Scientist: The surface this binder covers is a patch of loops and neighbouring helices on an FCP1 homology domain-containing protein from Spirochaetia.

The target sequence is MKLVFDMDNTLSDDFGNKLRPGIKPLLERLKKEGHSLILWTNSGRARAIEILKRNELYEFFDTRIYREDYDPENKKLMKDISLIQADILIDDDPAEIAFNQKNKQKAILVKAYRGKEVETDEEETLKIYKAIQKVNKPFWLF

The starting minibinder is SLVELAKKMSRNDVKSVVWLVGKSERRADAALALLKAVRENTDSPDMKELVDSGRAIVSVKKIENKYPFLLYGKPDD

Here is the predicted structure of the unmutated complex.
């Protein structure tokens, strides 16, 4: 499947300084299972590339979509994953999730990661994986 | 004005300002002034928390930019 991931508060904290616990193992597993990974962020290109490379996430994504690519005039355009024929959006922004669901696209809302010490968030990456697997379930098995 | 700009700033704008400081001590001073104005002109607890975190990061960047020898530490071993 084609899986679309947000960056801020999905992969990392607000400033790209801490990664969500378990996020790298999740991305590794999804690639090993044959999924195509796409980054789609409202962040500017230069900031996003720096954060991805600093955190060793850059090479996980087959395609990377930055704010300049889809919203160059900063008009708060939504991430319509149907435009790239993607299967699932994974994002912490409820508005992006609701937009795609209204557009009959699969979308998984994640708890926003803020990098706080009390966030022991490997359970969230397990929930993400299980939600992806539920969409991937063969239709004929029920 | 600074206050007018501060009232219009989104969370993404705050994140961008923190990032744009880079290695510039002069940008760090400007960023701290802007972030202070954002904090003083928002009622949002979430924005206040974001700004306080951003000000801390910018303050560290300012020290590192002024005293680059603090970054000369040997590799992580």
């Amino acid at each position: 499947m084609k899986l679309v991931f947000d960056m801020d508060n999905t992969l990392s904290d607000d400033f790209g300084n801490k990664l969500r616990p378990g996020i790298k193992p999740l991305l590794e597993r999804l690639k090993k299972e044959g999924h195509s990974l796409i980054l789609w962020t409202n962040s500017g290109r230069a900031r996003a590339i720096e954060i991805l490379k600093r955190n060793e996430l850059y090479e996980f994504f087959d395609t990377r979509i930055y704010r300049e690519d889809y919203d160059p005039e900063n008009k708060k355009l939504m991430k319509d994953i149907s435009l790239i024929q993607a299967d699932i959006l994974i994002d912490d922004d409820p508005a992006e999730i609701a937009f795609n669901q209204k557009n009959k696209q699969k979308a998984i809302l994640v708890k926003a990661y803020r990098g706080k010490e009390v966030e022991t968030d490997e359970e969230e990456t397990l929930k993400i994986y299980k939600a992806i697997q539920k969409v991937n379930k063969p239709f004929w098995l029920f | 004005s600074l206050v007018e700009l501060a009232k219009k700033m989104s969370r993404n704008d705050v994140k961008s300002v923190v990032w744009l400081v880079g290695k510039s001590e002069r940008r760090a001073d400007a960023a701290l002034a802007l972030l202070k104005a954002v904090r003083e002109n928002t009622d949002s607890p979430d924005m206040k928390e974001l700004v306080d975190s951003g000000r801390a990061i910018v303050s560290v960047k300012k020290i590192e930019n002024k005293y680059p020898f603090l970054l000369y530490g040997k590799p992580d071993d």

How does it sit?

Colleague: Binder helices 2 and 4 meet the target around its Asp14 and Phe15, and helix 2 extends to target Ala46, Arg47 and Glu50. All structures and effects here are computed predictions, not measurements.

Scientist: What consequence do p.Ser16Glu, p.Ser53Glu, p.Arg55Met and p.Lys74Ala have for binding?

Colleague: Predicted binding becomes stronger, making this the working design. In helix 2, Ser16 has no lasting partner, whereas Glu16 hydrogen-bonds to target Ser43 and the Gly44 backbone and rests against Arg47. In helix 4, Glu53 keeps serine's contact with target Phe15, despite nearby target Asp13 and Asp14. Binder positions 55 and 74 stay off the interface. Glu16 is a plausible contributor, but no substitution is isolated.

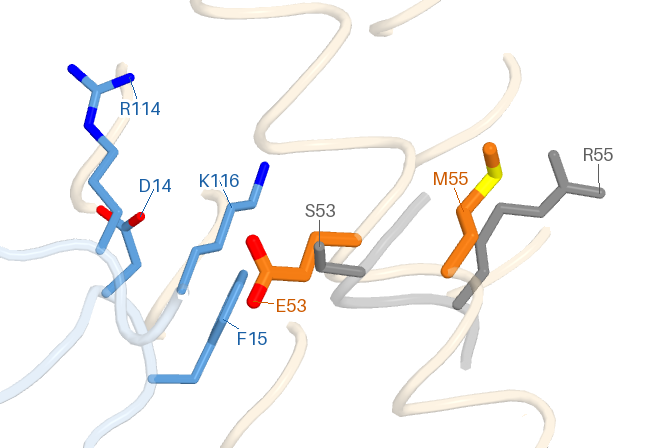
Substitutions p.Ser53Glu and p.Arg55Met with target Asp14, Phe15, Arg114 and Lys116, showing old side chains in gray, new ones in orange and target residues in blue. These views use one predicted model apiece and draw its polar contacts as dashes; the text counts only contacts that most of the models share.

Scientist: Are p.Glu16Trp and p.Ile57Leu tolerated without loss of affinity?

Colleague: No, predicted affinity falls. Trp16 lies against target Gly44 and Arg47 but loses glutamate's hydrogen bonds, which bulk may not replace. In helix 4, Leu57 meets target Phe15 as isoleucine does.

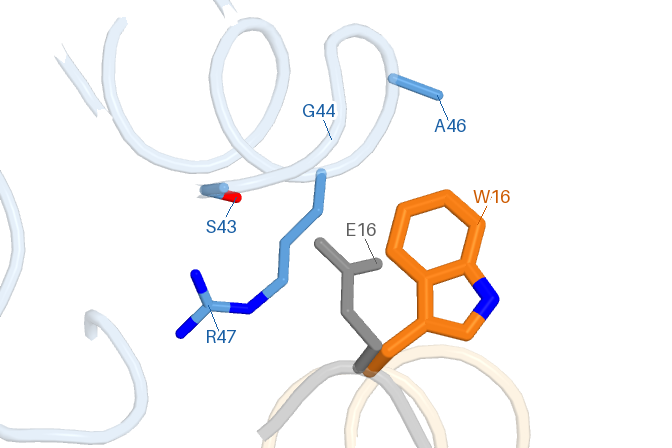
Substitution p.Glu16Trp with target Ser43, Gly44 and Arg47.

Scientist: Are p.Lys15Arg and p.Glu49Thr neutral together?

Colleague: Yes, about neutral in the model, so the working design stays. In helix 2, Lys15 forms salt bridges with target Asp8 and Asp14 and hydrogen-bonds to Asn9. Arginine keeps the Asp14 and Asn9 links but brings its charge near target Arg47. In helix 4, Thr49 gives up glutamate's bridge to target Lys116, while binder Asp13 gains target Asn74 and Lys76. Gains and losses may cancel.

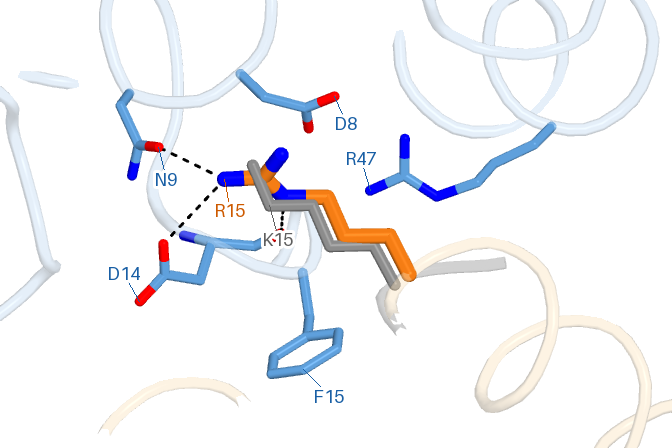
Substitution p.Lys15Arg with target Asp8, Asn9, Asp14 and Arg47.

Scientist: A basic question: what do p.Asp13Arg and p.Trp19Glu do to affinity?

Colleague: They are predicted to reduce it. In helix 2, Asp13 grazes target Asn74, while arginine finds no partner. Trp19 covers target Ala46, Arg47 and Glu50, hydrogen-bonding to the last. Glu19 keeps Arg47 and bridges to target Arg54, but covers less and puts negative charge beside Glu50, probably a poor trade.

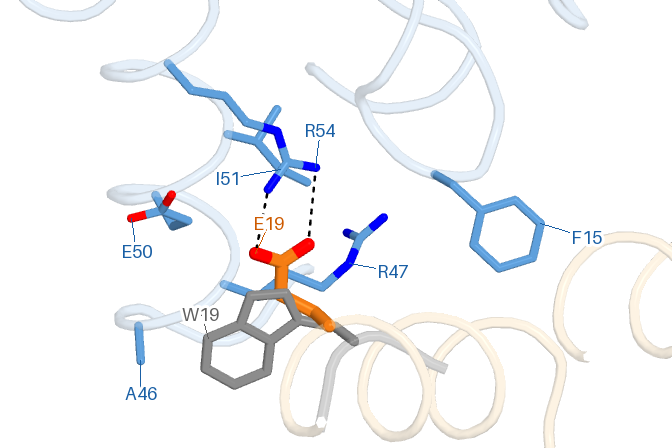
Substitution p.Trp19Glu with target Ala46, Arg47, Glu50 and Arg54.

Scientist: What follows from p.Glu49Ile and p.Glu53Arg?

Colleague: Modelled binding becomes weaker. Ile49 forfeits the bridge to target Lys116. Arg53 replaces glutamate's repulsion with a bridge to target Asp14, but binder Lys15 loses its own bridge there, suggesting the two compete.

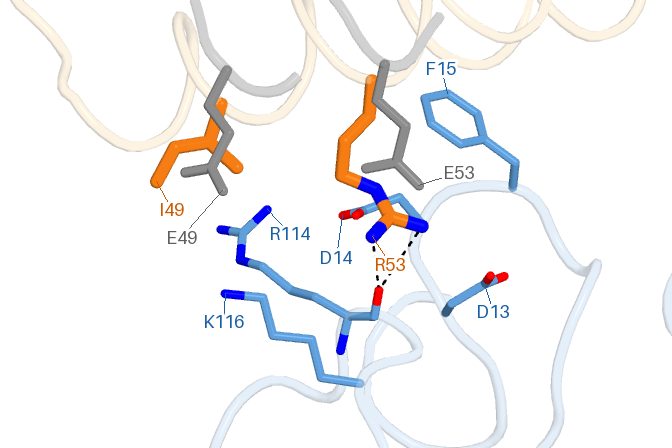
Substitutions p.Glu53Arg and p.Glu49Ile with target Asp14, Arg114 and Lys116.

Scientist: Does the binder tolerate p.Lys15Asp, p.Glu16Tyr, p.Trp19Glu and p.Glu53Thr?

Colleague: No, predicted affinity drops sharply, and the model cannot place the binder reliably. Three well-connected helix 2 residues change at once. Aspartate at 15 would face target Asp8 and Asp14, so repulsion is one possible cause.

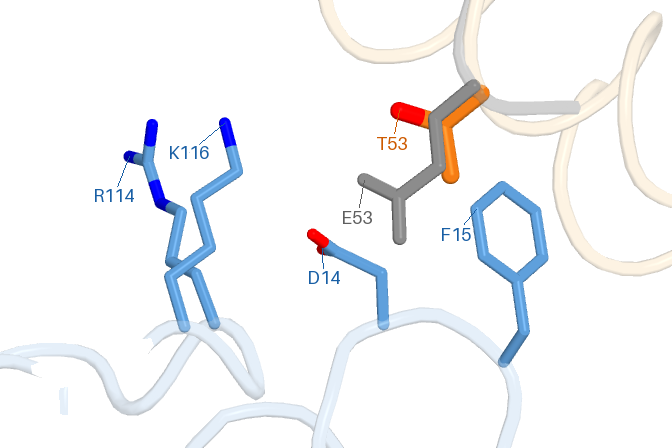
Substitution p.Glu53Thr, laid onto the working design's pose, with target Asp14 and Phe15.

Scientist: Is the combination of p.Asn12Asp, p.Glu16Ser, p.Leu20Pro and p.Glu53Ser neutral?

Colleague: No, it is predicted to be highly detrimental, with no trustworthy pose. It replaces Asn12, which hydrogen-bonds to target Asn42, and the well-connected Glu16. Leu20 has no target partner, but proline lacks a backbone amide hydrogen and could disrupt helix 2.

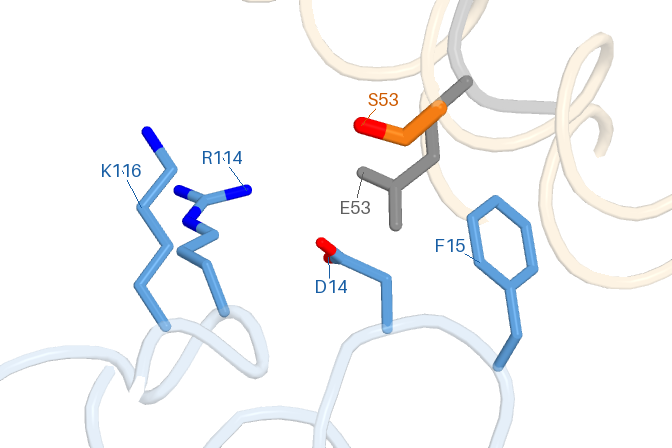
Substitution p.Glu53Ser with target Asp14, Phe15 and Arg114.

Scientist: What do p.Lys15Arg, p.Glu49Phe, p.Leu50Glu and p.Ile57Leu do to affinity?

Colleague: They lower it in the prediction. Arg15 keeps both of lysine's salt bridges, and Leu57 still meets target Phe15. Phe49 exchanges the target Lys116 bridge for contact with Arg114. In helix 4, Leu50 rests against target Asp14 and Phe15; glutamate there adds an Arg114 bridge but crowds Asp14 with negative charge. Since Arg15 also appears in a neutral design, I suspect helix 4.

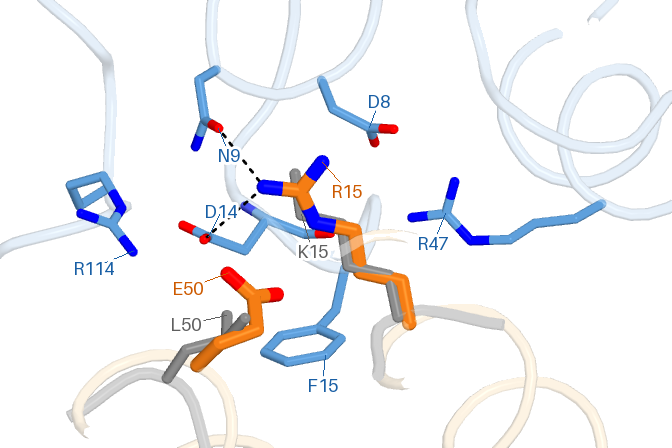
Substitutions p.Lys15Arg and p.Leu50Glu with target Asp8, Asp14, Phe15 and Arg114.

Scientist: How do p.Val18Lys and p.Glu53Val affect binding?

Colleague: Predicted binding becomes much weaker, and the binder's placement is uncertain. Val18, in helix 2, and Glu53 both lean on target Phe15. Lysine may fit poorly in valine's snug nonpolar place, and valine at 53 is less helix-friendly than glutamate.

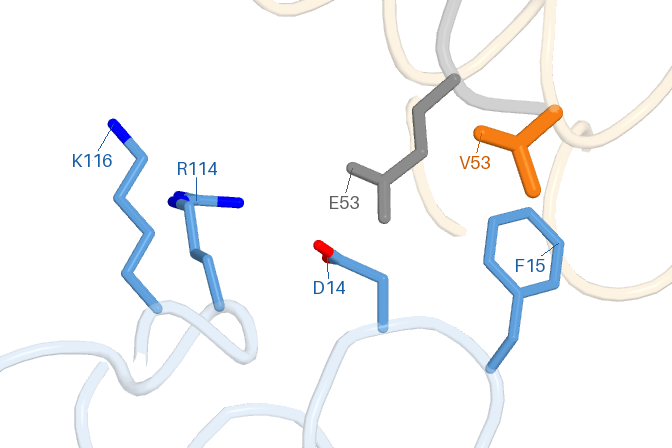
Substitution p.Glu53Val with target Asp14, Phe15 and Arg114.

Scientist: Are p.Arg11Tyr and p.Glu16Lys tolerated?

Colleague: No, the model expects a loss of affinity. In helix 2, Arg11 bridges to target Asp14, while tyrosine engages nothing. Lys16 loses glutamate's hydrogen bonds and only brushes target Arg47, also positive. Binder Lys15 loses its target Asp8 bridge too.

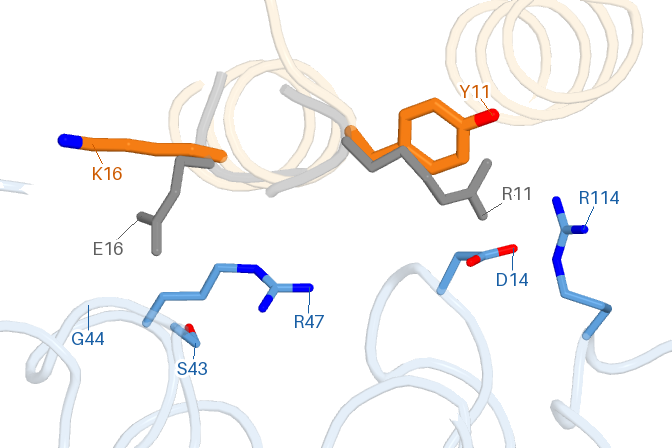
Substitutions p.Glu16Lys and p.Arg11Tyr with target Asp14, Ser43, Gly44 and Arg47.

Scientist: Are p.Asp13Gly and p.Glu53Gln neutral?

Colleague: No, they are computed to be very harmful, leaving no dependable pose. The old contacts hardly explain it: binder Asp13 only skims target Asn74, and glutamine resembles the glutamate beside target Phe15. Glycine might loosen helix 2.

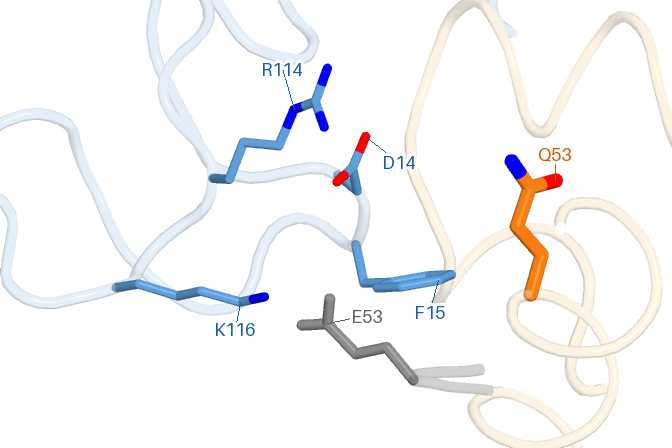
Substitution p.Glu53Gln, laid onto the working design's pose, with target Asp14 and Phe15.

Scientist: And what do p.Asn12Asp, p.Glu16Gly, p.Leu20Pro and p.Glu53Ser do to affinity?

Colleague: They greatly reduce predicted affinity. Asp12 loses target Asn42 and sits near the similarly charged Asp8, which binder Lys15 stops bridging. Gly16 loses the hydrogen bonds, and Ser53 scarcely reaches target Phe15. Glycine and proline may also destabilize helix 2.

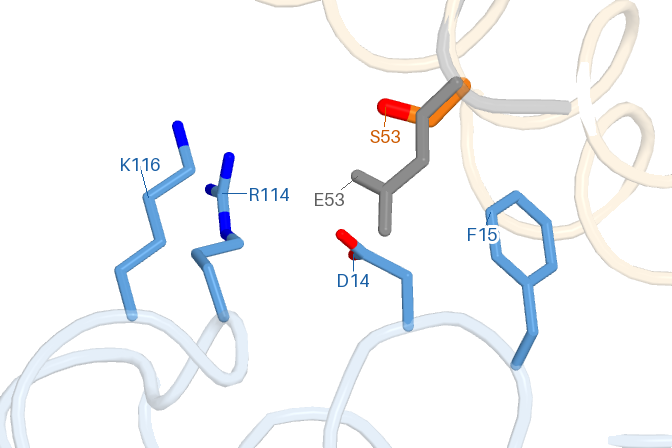
Substitution p.Glu53Ser with target Asp14, Phe15 and Lys116.

Scientist: What consequence do p.Lys15Pro and p.Val18Met have?

Colleague: Binding is predicted to weaken. Met18 preserves valine's contact with target Phe15. Pro15 touches target Asp14 and Phe15 but loses lysine's salt bridges and hydrogen bond, the likelier cost.

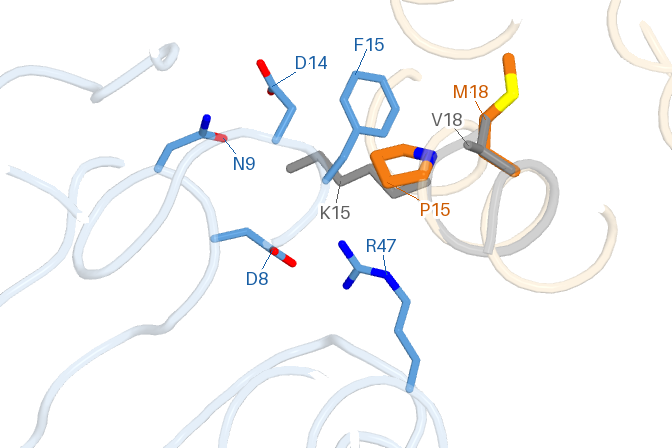
Substitutions p.Lys15Pro and p.Val18Met with target Asp8, Asn9, Asp14 and Phe15.

Scientist: Are p.Asn12Ser and p.Trp19Phe tolerated?

Colleague: Yes, and predicted affinity even improves, so this becomes the working design. Ser12 keeps a hydrogen bond to target Asn42 and adds bonds to its backbone and Arg67. Binder Asp13 now bridges to target Arg67 and Lys76 and hydrogen-bonds to Asn74. Phe19 covers the same residues as tryptophan, without the hydrogen bond to target Glu50. Smaller side chains may let helix 2 settle closer.

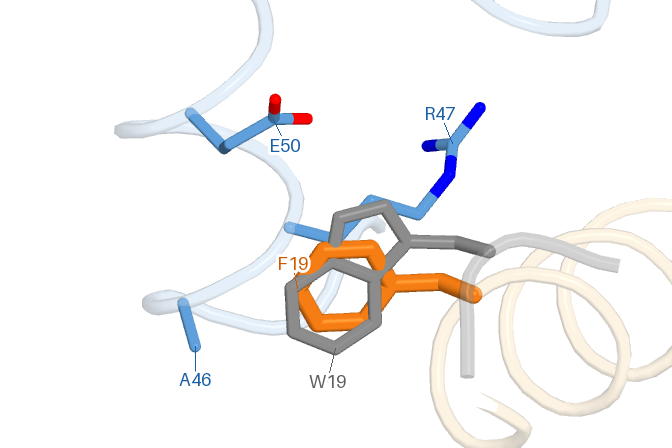
Substitution p.Trp19Phe with target Ala46, Arg47 and Glu50.

Scientist: Are p.Val21Gly and p.Tyr72Thr neutral?

Colleague: No, they are beneficial in the model, and both join the working design. Neither position, in helices 2 and 5 respectively, holds the target before or after. Binder Lys23 gains a salt bridge to target Glu50, perhaps through a small shift, but the contacts do not show why.

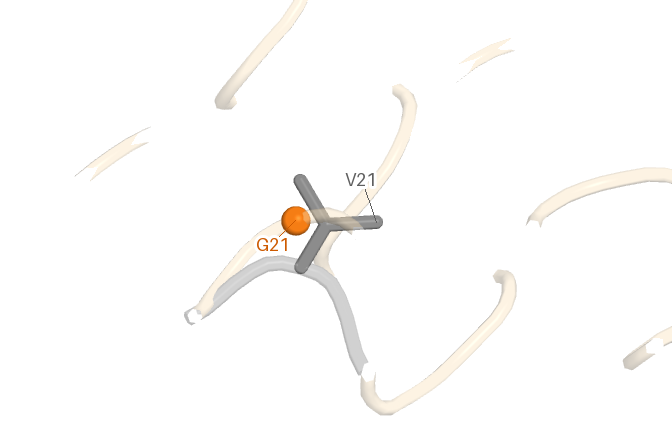
Substitution p.Val21Gly, with no target residue near enough to draw.

Scientist: What do p.Arg11Asn and p.Val18Met do to affinity?

Colleague: They cut predicted affinity steeply, and no reliable pose emerges. Asparagine cannot replace Arg11's salt bridge to target Asp14. Methionine is longer than the valine against target Phe15, and as it appears in an earlier unfavorable design, it may share responsibility.

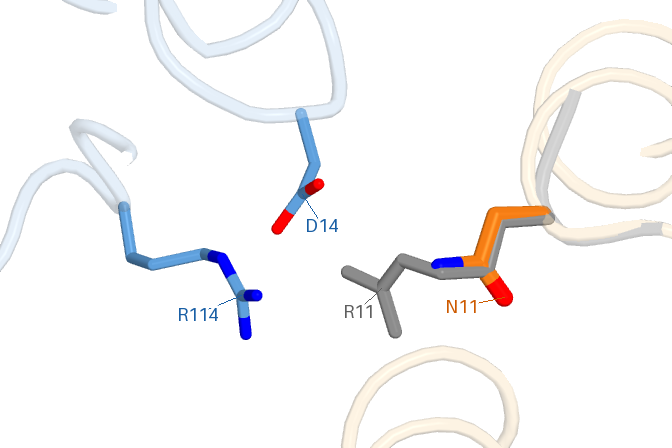
Substitution p.Arg11Asn, laid onto the working design's pose, with target Asp14 and Arg114.

Scientist: What follows from p.Glu16Asp and p.Glu49Asp?

Colleague: Computed binding becomes weaker although both charges remain. Asp16 leaves target Ser43, Gly44 and Arg47 for Arg67, which binder Ser12 and Asp13 then lose. Asp49 no longer reaches target Lys116. Length seems to matter as well as charge.

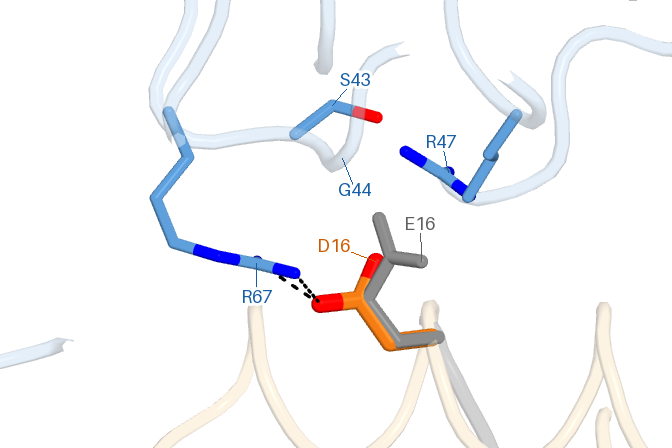
Substitution p.Glu16Asp with target Ser43, Gly44, Arg47 and Arg67.

Scientist: Are p.Ser12Asp and p.Glu16Ser tolerated?

Colleague: No, predicted affinity is lost. Asp12 trades hydrogen bonds with target Asn42 and Arg67 for likely repulsion from Asp8. Ser16 makes none of glutamate's contacts, and binder Asp13 loses its Arg67 bridge.

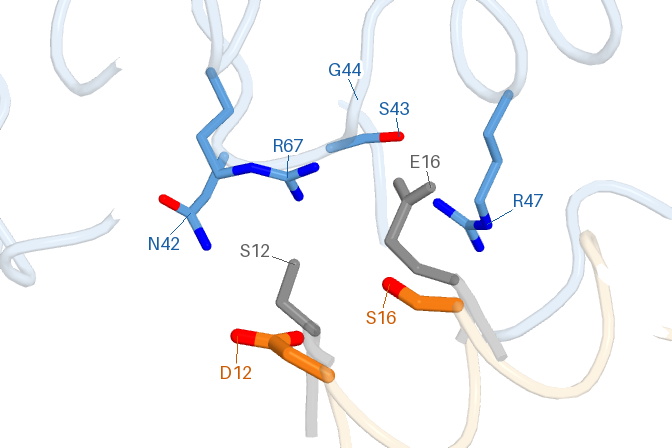
Substitutions p.Ser12Asp and p.Glu16Ser with target Asn42, Ser43, Gly44 and Arg67.

Scientist: Which design comes out best overall?

Colleague: The one carrying p.Asn12Ser, p.Ser16Glu, p.Trp19Phe, p.Val21Gly, p.Ser53Glu, p.Arg55Met, p.Tyr72Thr and p.Lys74Ala. It is predicted to bind far better than the starting design, with a confidently modelled interface.

Its sequence is SLVELAKKMSRSDVKEVVFLGGKSERRADAALALLKAVRENTDSPDMKELVDEGMAIVSVKKIENKYPFLLTGAPDD

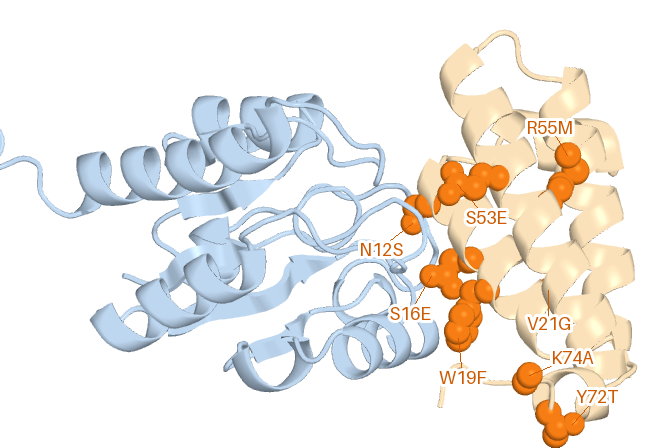
The whole final complex, with the target pale blue, the binder pale orange and side chains differing from the start as orange spheres.

Scientist: So what does this target want from a binder?

Colleague: The predictions favor a helix 2 matched to the target's charges. Binder Arg11 and a long positive residue at 15 serve target Asp14, with position 15 also reaching Asp8 and Asn9. Small, neutral Ser12 and acidic Asp13 engage target Asn42, Arg67, Asn74 and Lys76. Glutamate at 16 reaches target Ser43 and Gly44, an aromatic ring at 19 covers Ala46, Arg47 and Glu50, and binder Lys23 pairs with that Glu50.

Around target Phe15, they favor nonpolar Val18, Leu50 and Ile57, alongside Glu53 despite its acidic neighbour. Binder Glu49 pairs with target Lys116, though it seems more negotiable. They disfavor aspartate at 12 or 15, glutamate at 19 or 50, lysine at 18, replacing Arg11 or Glu16, and proline in helix 2. Because substitutions always come in groups, each preference remains an inference.